User: The N-terminal methionine of EutN, a bacterial ethanolamine utilization protein, lies among the hydrophobic residues facing a 64-residue minibinder. How do edits to that binder fare?

Target: MQIGRVIGTVVATRKDERLTGCKLMVTQPLNLDFKPSGNPLITVDTVGAGIGEIVIYSRGAAARLAADRLQAPIDAAIVGIVDNVDVYREYMND

Starting binder: SPHLSPLELFFIRLAELERNANPETIREFRTAVERLAETFKNEKSKKTIRKVANQVIREALAAQ

Modelled complex:
């Protein structure tokens, strides 16, 4: 599992039928200091994340479980929205 | 601060669990998951992190 920032959505004219009803987000991975780390990836969102939000995401079987899509070609999924980011940064700055 | 944030604690306990899955590391990881889930406002996030945490524990045990 890792943290990331939702930086966009994916709009496709055709999806794999196993992905029907899935919202696809572009997520920028972050380090725990909230700085960018690595390249953006596609994440399935089932928790209602919005653009600009900090999220926790999983890969592999845990991602397919999070999306409730065990048979779908899902590499990554959002598992939670990190609320109160300023509170976490206050802890880190102490 | 002498306190780790719930987010920092979660990732520390995750790394310890993935290194060595035993009753202590599992218990500590579950505690960290609950502390992190309590910071979420979104109920789907609370439910999903708990569900995924159970899968992560299963995978860590299988990888022993």

Advisor: Every structure and outcome here is computed, and none is confirmed by experiment. Each variant is compared with the parent, the best design so far.

User: Take F11H/Q55M. The binder's Phe11 rests on the target's Met1, Gln2, Ile3 and Leu32, and its Gln55 on Ala62 and Leu65.

Advisor: The variant ranks far lower, with no reliable placement. Polar histidine may suit that greasy patch poorly, but either edit could be responsible.

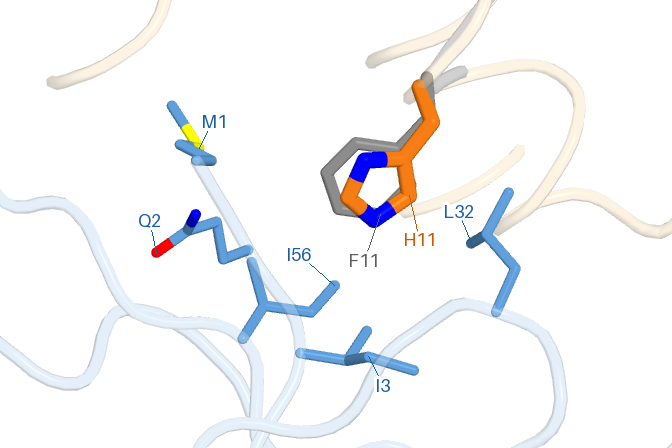
F11H beside Met1, Gln2, Ile3 and Leu32, with the old side chain gray, the new orange and target residues blue. Only one of the repeated predictions is pictured each time, with dashes for its possible hydrogen bonds; the text follows the consensus of the predictions, so the two can differ.

User: And L7M? Leu7, in the first helix, nestles against the target's Ile3, Phe34, Ile56 and Val82.

Advisor: It underperforms badly in silico, and its position on the target becomes uncertain. This pocket probably prefers branched leucine to a longer, more flexible chain.

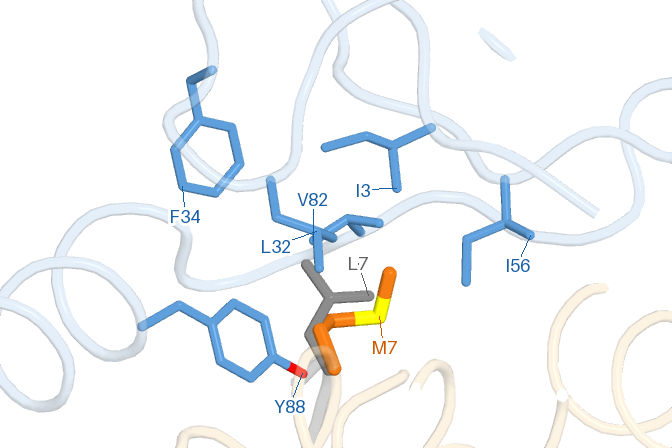
L7M overlaid on the parent's pose, near the target's Ile3, Phe34, Ile56 and Val82.

User: What about L14I/Q55G? Leu14 grazes the target's Met1, while Gln55 lies against Ala62 and Leu65.

Advisor: The pair ranks much lower. Ile14 meets Met1, but Gly55 only brushes Leu65. Glycine removes packing and can loosen a helix, so it is the likelier cause.

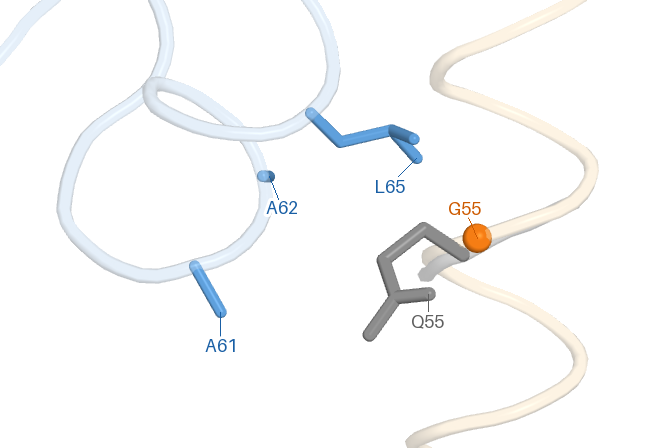
Q55G beside the target's Ala61, Ala62 and Leu65.

User: In V52A/E59M, Val52 starts against the target's Met1, Ala66 and Val79, and Glu59 skims Ala61 and Ala62.

Advisor: The ranking falls far lower, and no dependable pose emerges. Alanine may leave a cavity, though the two effects cannot be separated.

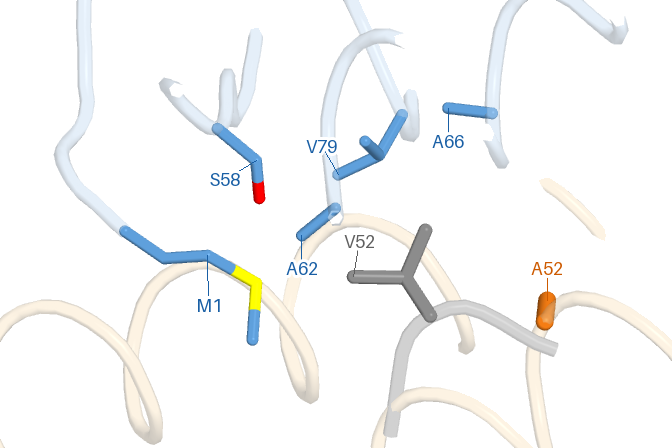
V52A overlaid on the parent's pose, near the target's Met1, Ala66 and Val79.

User: How does S45A do? Ser45 sits on the target's Gly80 and hydrogen-bonds to the Ile81 backbone.

Advisor: It underperforms by a wide margin. Ala45 touches the target's Val47 instead, and without a hydroxyl the bond is gone, suggesting it was an important anchor.

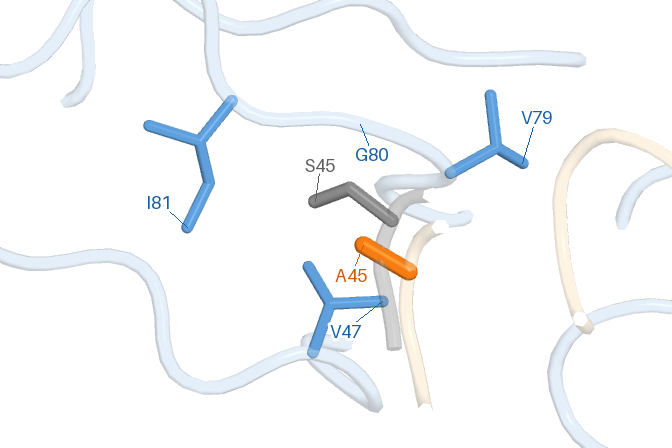
S45A beside the target's Val47, Gly80 and Ile81.

User: L14Y changes the leucine that grazes the target's Met1.

Advisor: It ranks about level, so the parent stays. Tyr14 touches Met1 and hydrogen-bonds to its backbone, but these contacts bring no clear benefit.

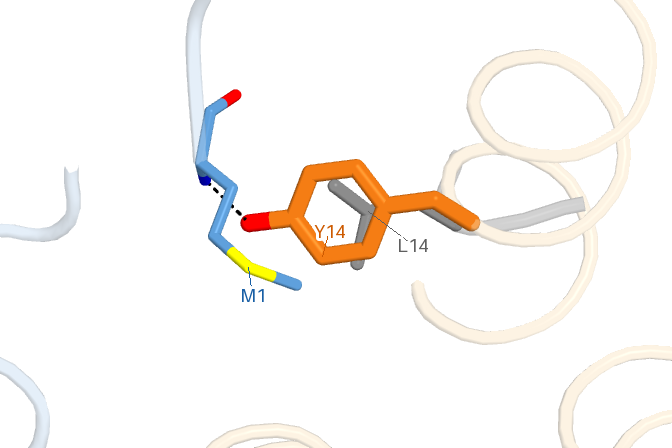
L14Y beside the target's Met1.

User: And K41Y? The loop residue Lys41 leans on the target's Asp83 and bonds to it through its own backbone.

Advisor: This one ranks lower. Tyr41 still touches Asp83, but the hydrogen bond disappears. A positive charge probably suits these acidic surroundings better.

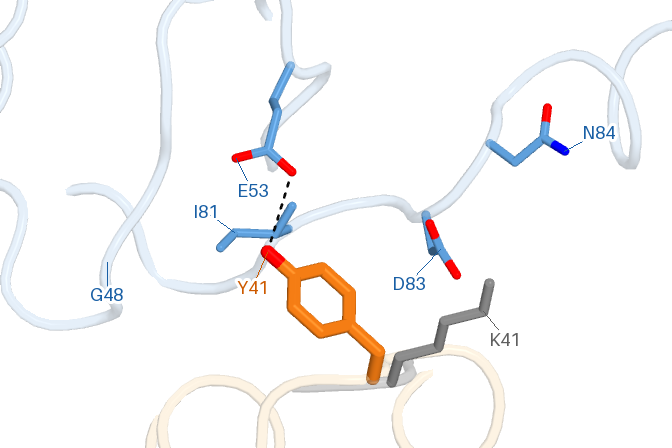
K41Y near the target's Glu53, Ile81 and Asp83.

User: What of F10M, where Phe10 covers the target's Met1?

Advisor: It ranks far lower. Met10 keeps that contact, yet the binder's Leu7 loses Val82, Thr48 loses Ala66, and Lys51 loses its bond to Leu65. Despite new contacts elsewhere, the ring may be needed to seat the binder.

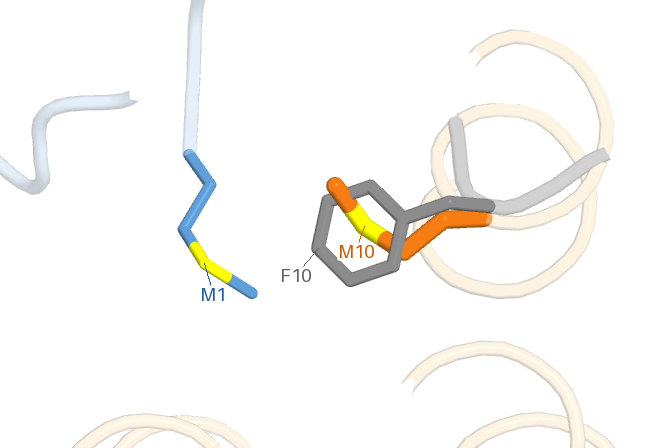
F10M beside the target's Met1.

User: F40L alters a loop phenylalanine lying on the target's Gly80 and Ile81.

Advisor: It outperforms the parent in silico and replaces it. Leu40 touches Val82. The binder's Lys41 trades its Asp83 bond for a Glu53 salt bridge and backbone pairing with Ile81. The smaller residue seemingly lets the loop settle against the target's strand.

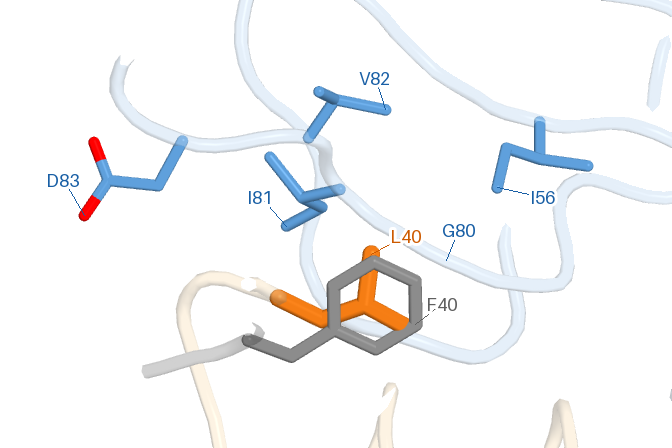
F40L near the target's Gly80, Ile81 and Val82.

User: And S5T? Ser5 touches the target's Tyr88.

Advisor: The ranking is essentially unchanged, and Ser5 stays. Thr5 just brushes Asp86, so this peripheral position seems to contribute little.

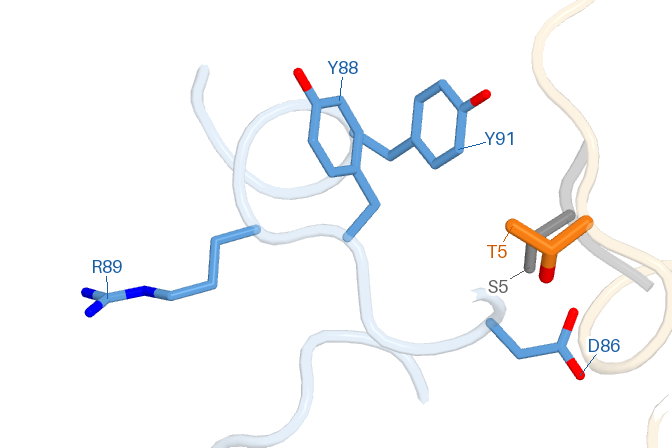
S5T near the target's Asp86 and Tyr88.

User: N42M replaces an asparagine that hydrogen-bonds to the backbone of the target's Val47.

Advisor: The variant underperforms. Met42 only skims Val47 and Ile81, which apparently cannot make up for the amide's bond.

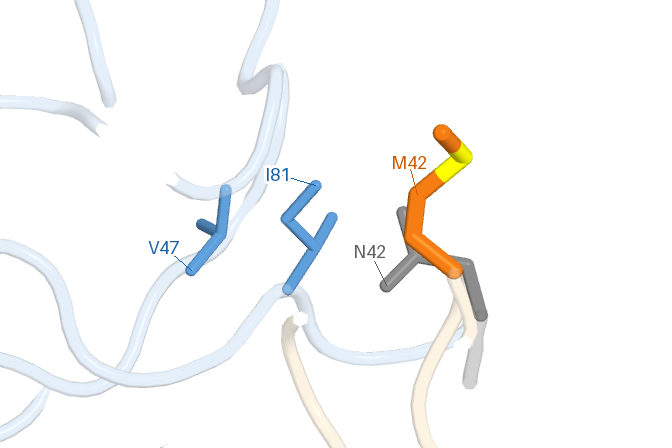
N42M beside the target's Val47 and Ile81.

User: What about K47E/T48Q? The binder's Lys47 has no lasting contact, while Thr48 rests on the target's Val47, Ala66 and Val79.

Advisor: It ranks higher and becomes the parent. Gln48 keeps Val47 and Val79 and hydrogen-bonds to Thr46 and the Ala66 backbone, although the binder's Val52 loses Ala66. Glu47 stays clear of the target, so glutamine's reach is a plausible explanation, but neither edit is isolated.

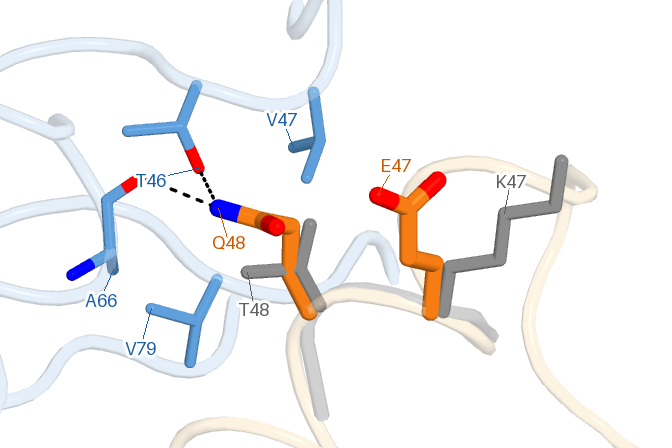
K47E/T48Q near the target's Thr46, Val47, Ala66 and Val79.

User: In F29N/N42E, Phe29 starts at the fringe of the target's Met1, and Asn42 bonds to the Val47 backbone.

Advisor: It ranks much lower, without a trustworthy pose. Glutamate cannot donate a hydrogen bond as asparagine does, and losing Phe29 might also weaken the binder's core.

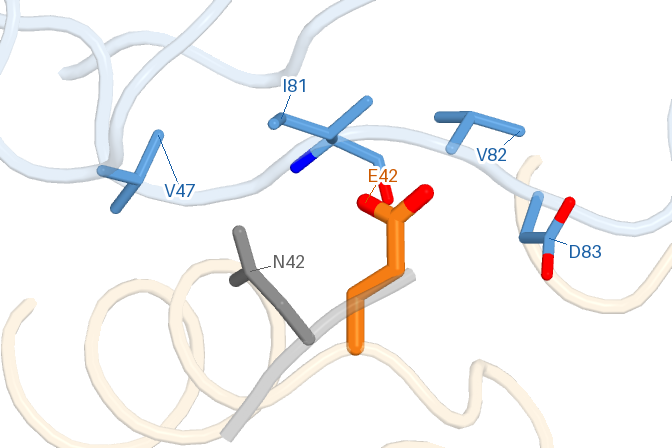
N42E overlaid on the parent's pose, near the target's Val47, Ile81 and Asp83.

User: And H3E/F11W? His3 has no regular target partner, and Phe11 fills the patch between the target's Met1 and Leu32.

Advisor: This pair underperforms heavily. Glu3 remains free, while Trp11 bonds to the Met1 backbone and touches Gln2, Ile3 and Leu32. Those contacts don't explain the drop.

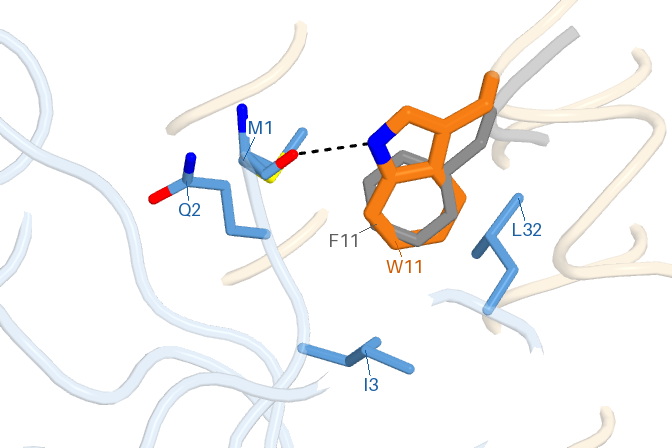
F11W beside the target's Met1, Gln2, Ile3 and Leu32.

User: Q48R/E59D changes Gln48, bonded to the target's Thr46 and Ala66, and Glu59, which skims Ala61 and Ala62.

Advisor: The result ranks far lower. Arg48 keeps Thr46 but loses Ala66, and the binder's Lys51 leaves Leu65, even as Asp59 forms a salt bridge with Arg64. Arginine may be too long here, though the aspartate could share the blame.

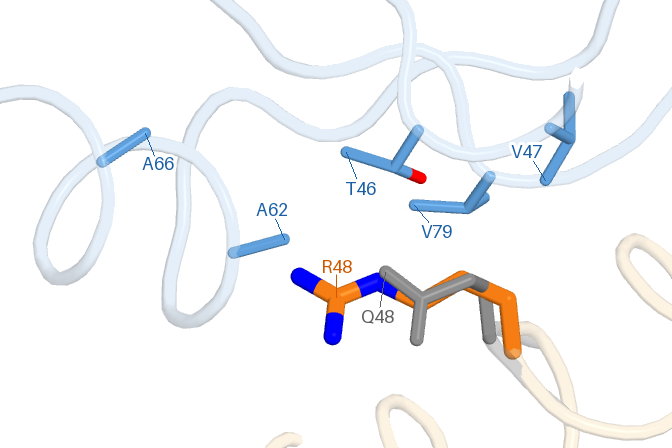
Q48R near the target's Thr46, Val47, Ala66 and Val79.

User: How about K41R/K51Y? Lys41 pairs with the target's Glu53 and Ile81, and Lys51 touches Leu65 and bonds to its backbone.

Advisor: It underperforms sharply. Arg41 adds a salt bridge to Asp83, but Tyr51 makes no stable contact and the binder's Gln48 loses both hydrogen bonds. Disruption along the third helix probably outweighs the extra charge pair.

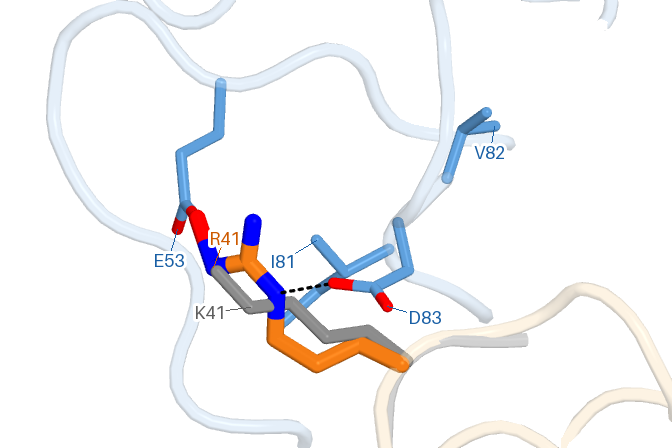
K41R beside the target's Glu53, Ile81 and Asp83.

User: F11H/N42G changes both the ring on the target's Met1 patch and the asparagine bonded to Val47.

Advisor: Together they rank far lower. His11 bonds to Met1 but gives up Gln2, Ile3 and Leu32, and Gly42 holds nothing steadily. Both losses could matter.

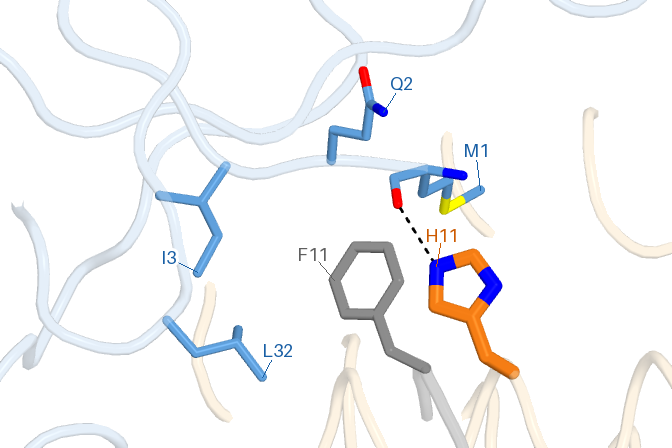
F11H near the target's Met1, Gln2, Ile3 and Leu32.

User: And Q48L? Gln48 lies on the target's Val47 and Val79 while bonding to Thr46 and Ala66.

Advisor: Leucine ranks much lower. It keeps both valines but forms neither bond, and the binder's Lys51 again leaves Leu65. Hydrophobic packing alone appears insufficient here.

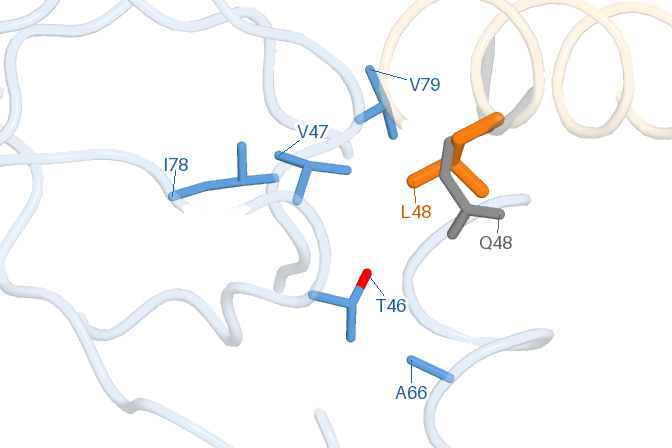
Q48L beside the target's Thr46, Val47, Ala66 and Val79.

User: Which design comes out best, and what does this target want?

Advisor: The best carries F40L/K47E/T48Q and ranks far higher than the start, with a confidently predicted interface.

Best design: SPHLSPLELFFIRLAELERNANPETIREFRTAVERLAETLKNEKSKEQIRKVANQVIREALAAQ

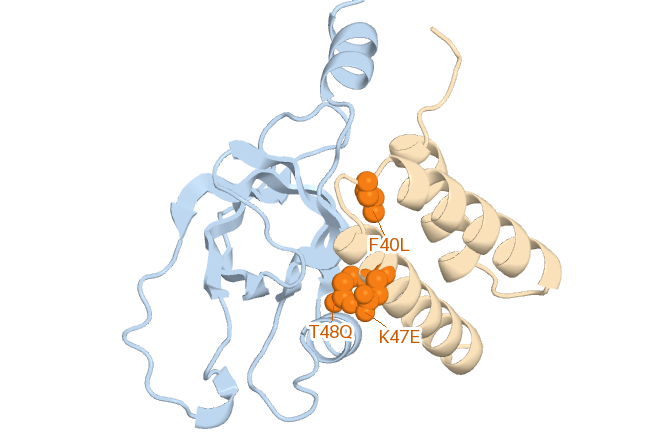
The final complex, with the target pale blue, the binder pale orange and changed side chains as orange spheres.

The predictions favor close-fitting hydrophobic side chains on the first helix: Leu7 in the target's Ile3, Phe34, Ile56 and Val82 pocket, and Phe10 and Phe11 over its Met1. On the third helix, Val52 covers the target's Met1 and Val79, and Gln55 lies along Ala62 and Leu65, though evidence for these two and Phe11 comes only from paired edits.

Elsewhere they favor polar groups that reach the target's backbone: Asn42 to Val47, Ser45 to Ile81, Gln48 to Ala66 and probably Lys51 to Leu65. In the binder's loop, they prefer leucine to phenylalanine at 40, with positively charged Lys41 facing the target's Glu53.

They argue against methionine at binder positions 7 and 10, and against swapping the polar anchors for hydrophobic residues. Positions 5 and 14 tolerate some change, but an added hydrogen bond or salt bridge does not by itself improve predicted binding.